User: How does this starting nanobody sit on its target, the U6 snRNA-associated Sm-like protein LSm3?

Target: QQQTTNTVEEPLDLIRLSLDERIYVKMRNDRELRGRLHAYDQHLNMILGDVEETVTTIEIDEETYEEIYKSTKRNIPMLFVRGDGVVLVAPPLRVG

Starting design: QWQLVESGGGLVQAGGSLRLSCTASGFTGPIEYMGWYRQTAGNEREWVALINKGGKAYYADSVKGRFTISRDNAKNTVYLQMNSLKPEDTAVYYCTATSYDSRGFMRKYWGQGTPVTVSS

Predicted complex (target, then binder):
């Protein structure tokens, strides 16, 4: 058995398991992305494919003072995501 | 011009064993992870097992205790020993390798798949 001499055994990294899987990414600006993770670099910049972007705004009804959530969705074939704009990355929901 | 070449798939009765192997060639950098996924018709592929360069192995819950992944770094080969096979293990098994490309991006590479059928 030959082991590299780098000597650091990294714990299983969630993002590595997610390569070529759909992932969920929460951005800092109320923008949510669901797309296939094609690649990432050492700064966790990511290349996503077949992306569904959801932008949610919260408005207050001037008569009732209730919160109104409005969402806009669009599809983006390929998206480069800067790592510094990411709040959260999650794997797809597993069923079974 | 990288390659991942799987072998060892076939037909086996429930309770039996199979050993899959996959040899990598033509990669420009070190292969950080090697692993196995499987896919049944009409479903998304499912992660099965993963092993890093240091030999640390990870398994999906559905195969823990029955499957063993191992790696020969000198041969750039990964193995999956599958014991106590069940009909539910029937799938096409895909070898994967994860490596940085020349631009510094971590990418996953896929073999063509080797079918495994477990008869009841």
């Amino acid at each position: 058995q030959q082991q590299t001499t780098n000597t650091v055994e990294e714990p299983l990294d969630l993002i590595r398991l997610s390569l070529d899987e759909r992932i969920y990414v929460k951005m800092r600006n109320d923008r949510e992305l669901r797309g296939r993770l094609h690649a990432y670099d050492q700064h966790l910049n990511m290349i996503l494919g077949d992306v569904e972007e959801t932008v949610t705004t919260i408005e207050i009804d001037e008569e009732t003072y209730e919160e109104i959530y409005k969402s806009t969705k669009r599809n983006i074939p390929m998206l480069f995501v800067r790592g510094d704009g990411v709040v959260l990355v999650a794997p797809p929901l597993r069923v079974g | 011009q990288w390659q991942l070449v799987e072998s060892g798939g076939g037909l086996v009765q429930a309770g039996g064993s199979l050993r899959l192997s996959c040899t990598a060639s033509g990669f420009t950098g070190p292969i950080e992870y090697m692993g196995w996924y499987r896919q049944t018709a009409g479903n998304e592929r499912e992660w099965v097992a993963l092993i890093n360069k240091g030999g640390k192995a990870y398994y999906a819950d559905s195969v823990k205790g029955r499957f063993t992944i191992s790696r020969d770094n000198a041969k750039n080969t990964v193995y999956l020993q599958m014991n106590s096979l069940k009909p539910e293990d029937t799938a096409v098994y895909y070898c994967t390798a994860t490596s940085y490309d020349s631009r510094g991006f971590m990418r996953k590479y896929w073999g063509q798949g080797t079918p495994v059928t477990v008869s009841s």

Advisor: Every structure and binding outcome here is a prediction, with nothing measured. Numbering runs sequentially along each chain, without an antibody scheme.

CDR3 supplies most contacts. Its Phe105 rests against target Ala39, Tyr40, Asp41, Ile47 and Phe80, while Met106 forms a backbone-to-backbone hydrogen bond with target Tyr40. Binder Arg107 touches target Ala39, and Lys108 hydrogen-bonds to the backbone of target Leu19. Binder Tyr33 and Trp47 meet the target helix at Arg16 and Leu17, and framework Trp110 hydrogen-bonds to target Asp20.

User: What do the binder substitutions G104H and R107I do?

Advisor: Their predicted effect is negative, so the start remains the working design. In CDR3, Gly104 grazes target Tyr40 and Asp41, and Arg107 meets target Ala39. The variant has no reliable pose, so contacts cannot explain the loss.

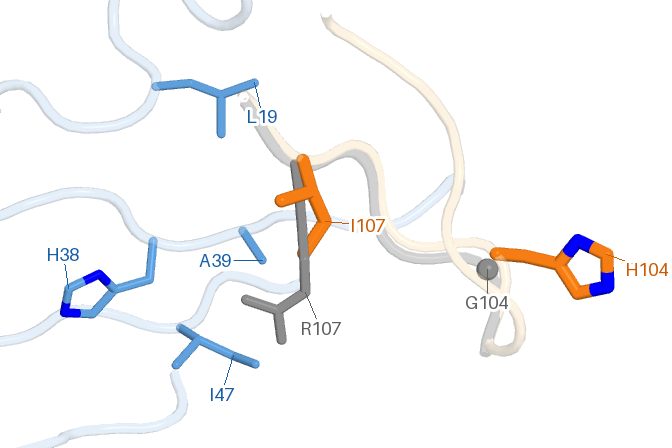
G104H and R107I overlaid on the earlier pose, with old side chains gray, new ones orange, and target Leu19, His38, Ala39 and Ile47 blue. Here and below, any dashes link polar atoms that lie close in one sampled model; the text counts only contacts that most of the models share.

User: What about Y58A with T98S?

Advisor: The predicted effect is positive, and both enter the working design. The contacts do not say why: CDR2 position 58 has no stable partner before or after, and CDR3 position 98 only brushes target Leu19.

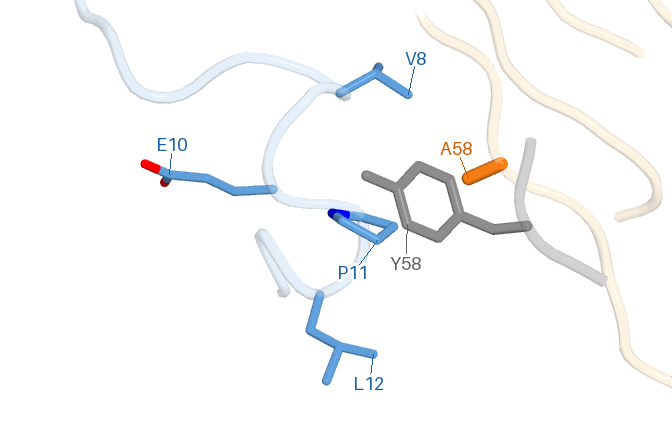
Y58A near target Val8, Glu10, Pro11 and Leu12.

User: And F105M with R107T?

Advisor: This pair has a strongly negative predicted effect and is dropped. It replaces the ring lying across the target strands and the neighbour touching target Ala39, leaving no dependable pose. Lost aromatic packing may matter, but neither substitution is isolated.

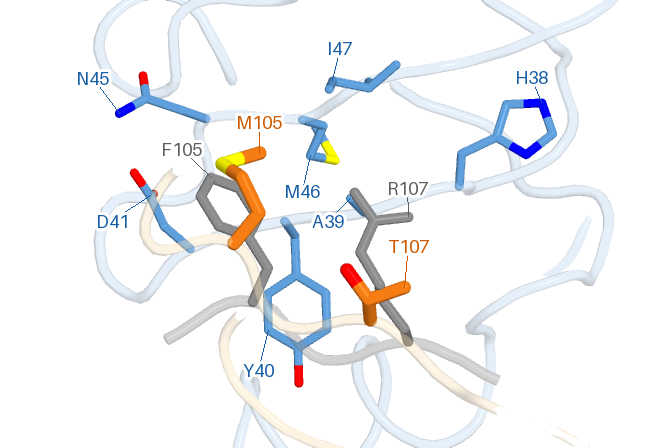
F105M and R107T beside target His38, Ala39, Tyr40, Asp41 and Ile47.

User: How do Y33T and F105H fare?

Advisor: The effect is predicted to be strongly negative, so neither is kept. CDR1 Tyr33 hydrogen-bonds to target Arg16, and Phe105 covers the patch around target Ile47. The variant cannot be placed confidently, perhaps because smaller, more polar side chains weaken both areas at once.

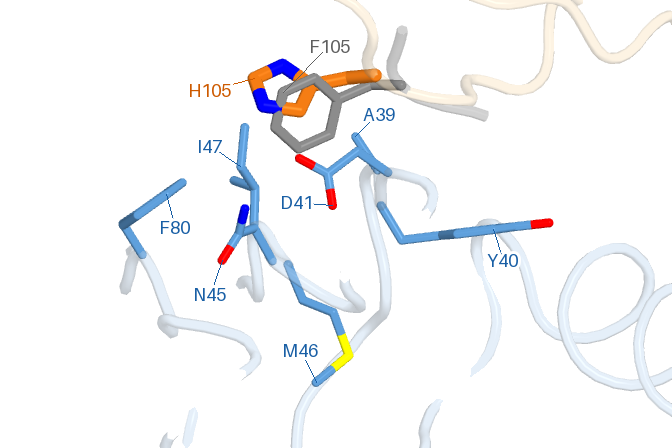
F105H beside target Tyr40, Asp41, Ile47 and Phe80.

User: What does R107Y do alone?

Advisor: Its predicted effect is positive, and it joins the working design. Arginine touches only target Ala39, whereas tyrosine also reaches target His38. The pose shifts, and framework Tyr37 gains a hydrogen bond to target Glu21, so the benefit may extend beyond the ring's own packing.

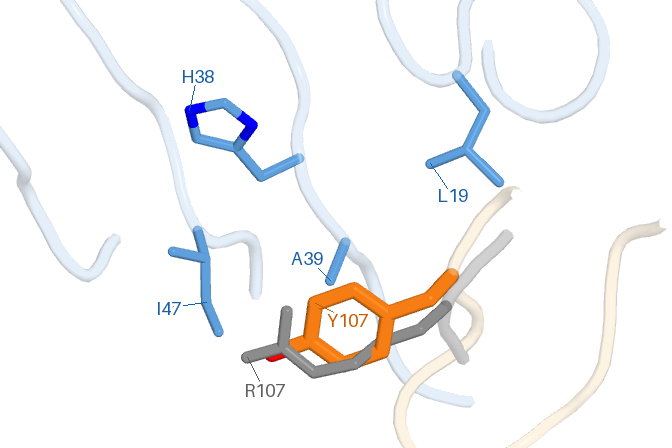
R107Y near target Leu19, His38, Ala39 and Ile47.

User: And S98T?

Advisor: The predicted effect is negative, so Ser98 stays. Either residue only skims target Leu19, but the pose moves and binder Tyr37 loses its bond to target Glu21. The extra methyl group may act indirectly, through the seating of CDR3.

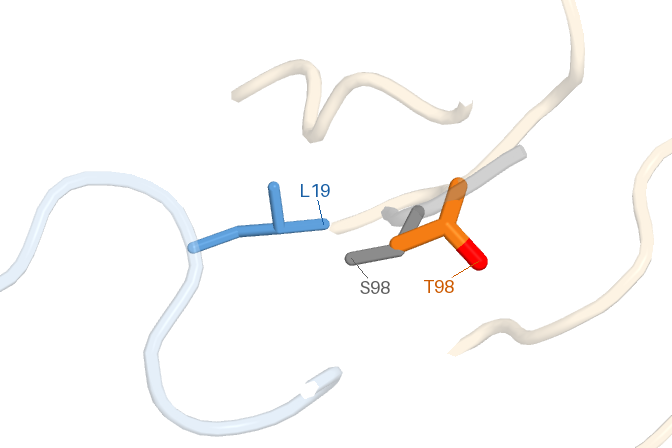
S98T near target Leu19.

User: What happens with E32D, Y33A and A58Y?

Advisor: Together they have a positive predicted effect, and all are carried forward. In CDR1, Glu32 sits near the like-charged target Glu10, whereas Asp32 forms a salt bridge with target Arg16. Ala33 gives up tyrosine's hydrogen bond to the target Pro11 backbone and its packing on target Leu12 and Arg16.

In the shifted pose, Tyr58 hydrogen-bonds to target Asp13 and leans on target Leu17, where alanine hardly reached the helix. Binder Asn52 also bonds to target Asp13. The helix appears better matched, though no single substitution can take the credit.

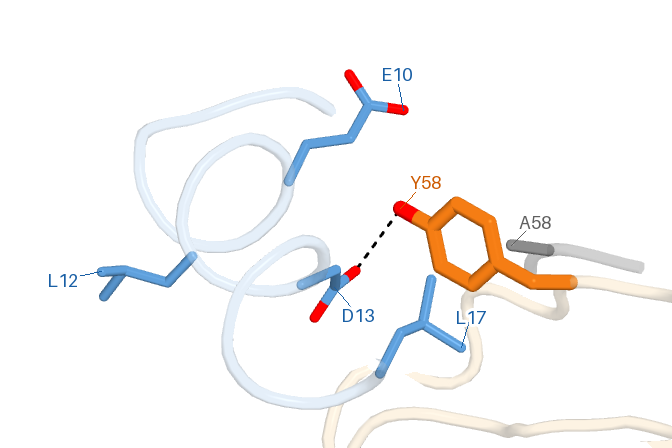
A58Y near target Glu10, Leu12, Asp13 and Leu17.

User: What about A33E, N52Y and G104Y?

Advisor: The prediction is a large negative effect, and the working design stands. Glu33 gains a salt bridge to target Arg16, but Tyr52 trades asparagine's hydrogen bond with target Asp13 for packing on that same arginine. Binder Asp32 and Leu50 lose their packing there, which suggests crowding. Tyr104, like glycine, hardly touches the target.

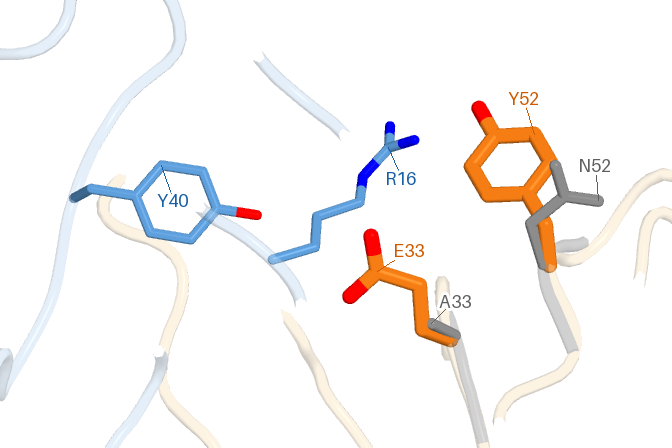
N52Y and A33E near target Arg16 and Tyr40, with the old binder overlaid on the new pose.

User: And D32T with Y107H?

Advisor: Their predicted effect is strongly negative, so both are set aside. Thr32 replaces the salt bridge to target Arg16 with a hydrogen bond, and His107 keeps contact with target Ala39 but not His38. The bond from binder Tyr37 to target Glu21 also disappears.

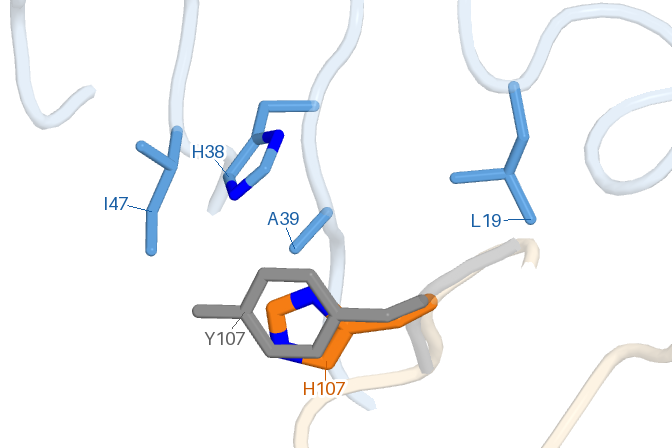
Y107H near target Leu19, His38, Ala39 and Ile47.

User: How do F105Y and K108L compare?

Advisor: The predicted effect is neutral, and neither is adopted. Tyr105 retains the ring's contacts except target Phe80. Leu108 loses lysine's hydrogen bond to target Leu19 but packs against it and target Asp20. Each may be tolerated, or their effects may offset.

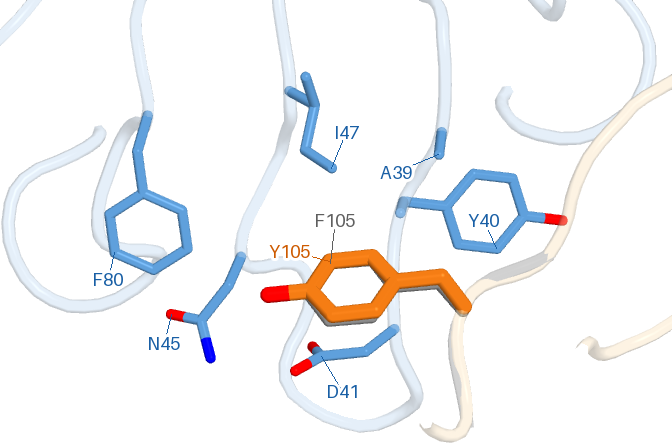
F105Y beside target Tyr40, Asp41, Ile47 and Phe80.

User: What does D32W do?

Advisor: It has a negative predicted effect, so Asp32 remains. Tryptophan still lies against target Arg16 but cannot form the salt bridge, suggesting that bulk does not replace charge here.

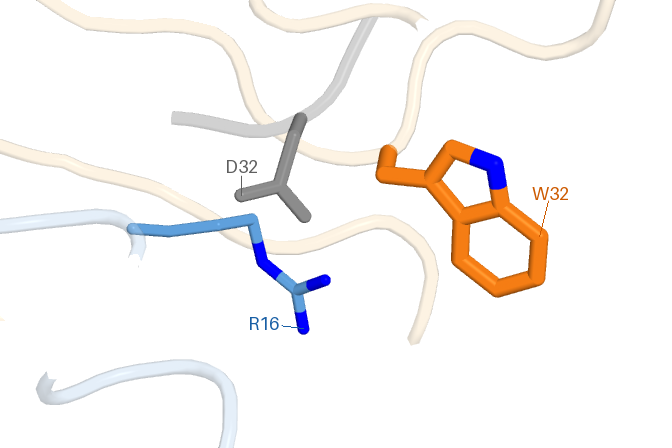
D32W beside target Arg16.

User: And Y58D?

Advisor: The computed effect is negative, and Tyr58 is retained. The hydrogen bond to target Asp13 and packing on target Leu17 vanish, and the pose shifts. Aspartate finds no lasting partner, probably being too short and ill suited to an acidic neighbourhood.

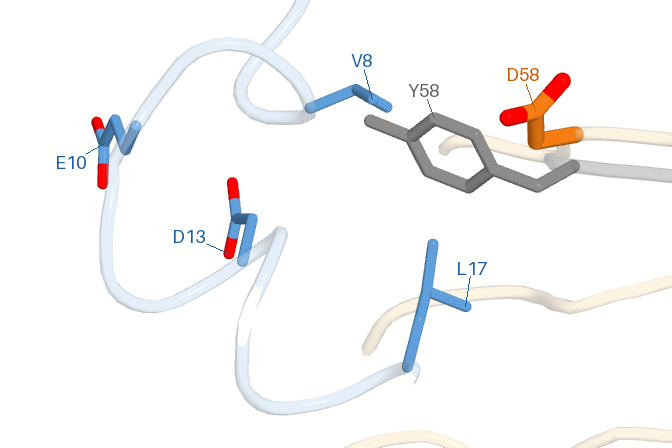
Y58D near target Val8, Glu10, Asp13 and Leu17.

User: What about Y107M?

Advisor: Essentially no change is predicted, so Tyr107 stays. Methionine keeps the contact with target Ala39 and loses target His38, which suggests the latter is dispensable.

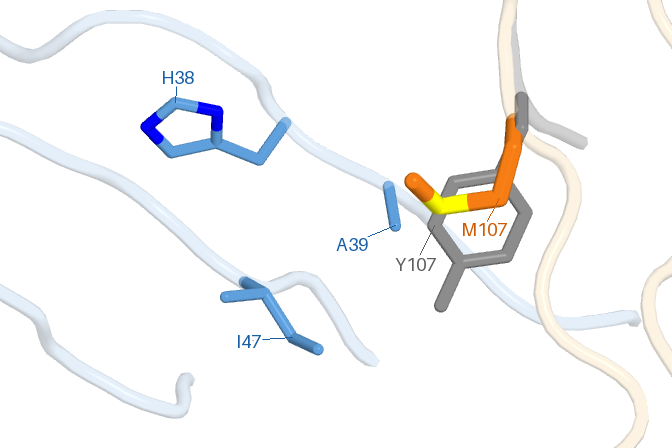
Y107M beside target His38, Ala39 and Ile47.

User: And K56H with Y107L?

Advisor: This variant comes out neutral in the prediction and is not taken up. In CDR2, Lys56 grazes target Asp13, while His56 rests on target Glu9. Leu107, like methionine, holds only target Ala39.

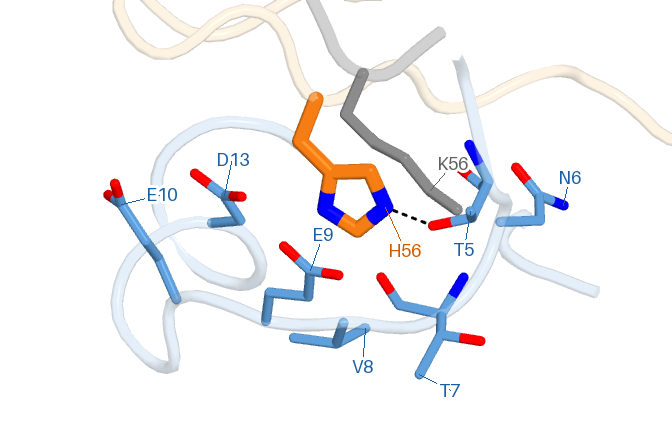
K56H near target Val8, Glu9, Glu10 and Asp13.

User: What follows from D32E, Y58K and Y107P?

Advisor: A strongly negative effect is predicted, and none is kept. The original residues engage target Arg16, Asp13 and Ala39 respectively, but the variant has no trustworthy pose. Proline might distort the backbone beside binder Met106, though the cause cannot be assigned.

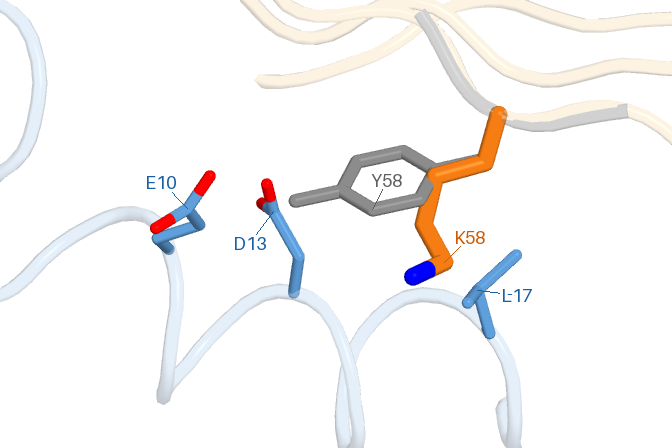
Y58K overlaid on the earlier pose, near target Glu10, Asp13 and Leu17.

User: How about D32S and G104L?

Advisor: The predicted effect is negative, leaving the working design unchanged. The pose shifts, and Ser32 offers target Arg16 a hydrogen bond in place of the salt bridge. Leu104 adds no real contact over glycine. The lost charge is a plausible cause, though glycine's flexibility may also count.

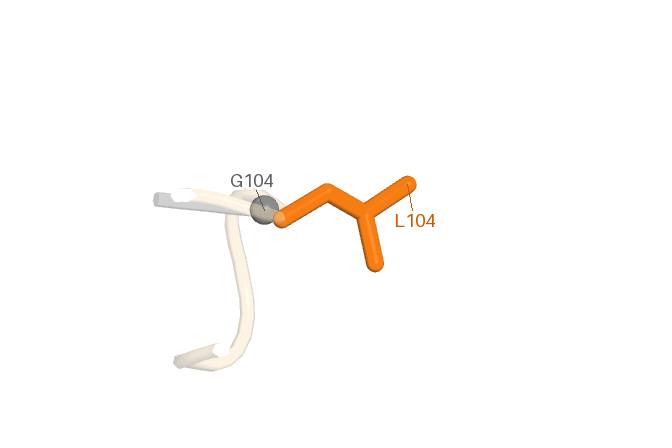
G104L, with no target residue close enough to draw.

User: And N52D, F105Y and K108I?

Advisor: Their predicted effect is strongly negative, so all are dropped. No convincing pose emerges. Asn52 hydrogen-bonds to target Asp13, which an aspartate could repel, and isoleucine cannot supply a side-chain hydrogen bond to target Leu19. Tyr105 is tolerated alongside Leu108, so suspicion falls on the other two or the combination.

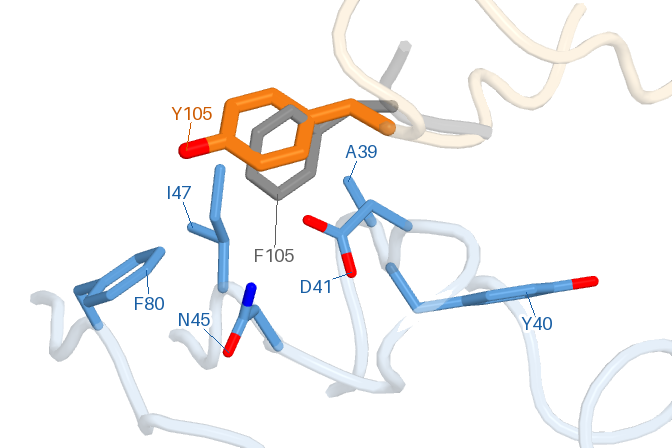
F105Y overlaid on the earlier pose, beside target Tyr40, Asp41, Ile47 and Phe80.

User: What does Y107H do alone?

Advisor: Its predicted effect is neutral, and Tyr107 remains. Histidine keeps target Ala39 and loses target His38. The large loss with D32T and Y107H therefore probably comes from D32T or from the pairing.

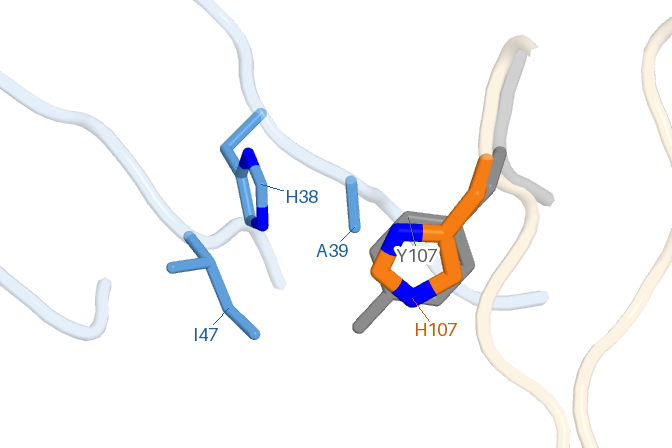
Y107H beside target His38, Ala39 and Ile47.

User: And F105K?

Advisor: The effect is predicted to be negative, so Phe105 stays. Lysine forms a salt bridge with target Asp41 but gives up all the ring's packing, which appears to be worth more.

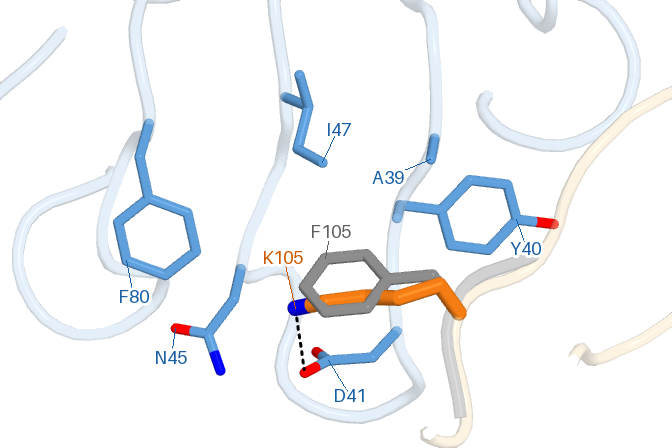
F105K beside target Tyr40, Asp41, Ile47 and Phe80.

User: Which design ranks highest overall?

Advisor: It is the working design carrying E32D, Y33A, T98S and R107Y, with Tyr58 as in the start. Its predicted binding is far better than the start's, and its modelled interface is moderately confident.

Final design: QWQLVESGGGLVQAGGSLRLSCTASGFTGPIDAMGWYRQTAGNEREWVALINKGGKAYYADSVKGRFTISRDNAKNTVYLQMNSLKPEDTAVYYCTASSYDSRGFMYKYWGQGTPVTVSS

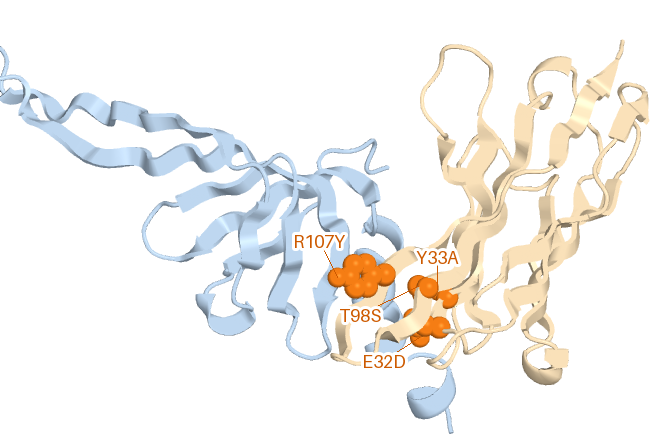
The final complex, with the target pale blue, the binder pale orange and side chains differing from the start as orange spheres.

User: What does this target want from a binder?

Advisor: Along the target helix, the predictions favor binder Asp32 to pair with target Arg16, and neutral hydrogen-bonding residues, Asn52 and Tyr58, for target Asp13. A small Ala33 accompanies them, though its contribution is never isolated. Binder Trp47, Leu50 and Tyr58 cover target Leu17.

On the target strands, they favor an aromatic ring at binder position 105, next to the backbone bond from Met106 to target Tyr40. Binder position 107 is permissive, with tyrosine, methionine and histidine faring alike, while position 98 prefers serine to threonine. Binder Tyr37, Lys108 and Trp110 add hydrogen bonds to target Glu21, Leu19 and Asp20 respectively.

The predictions disfavor removing the charge at binder position 32, or placing aspartate at 58 or lysine at 105. From combined substitutions only, they also caution against crowding target Arg16, replacing binder Asn52 or Gly104, and putting proline at 107.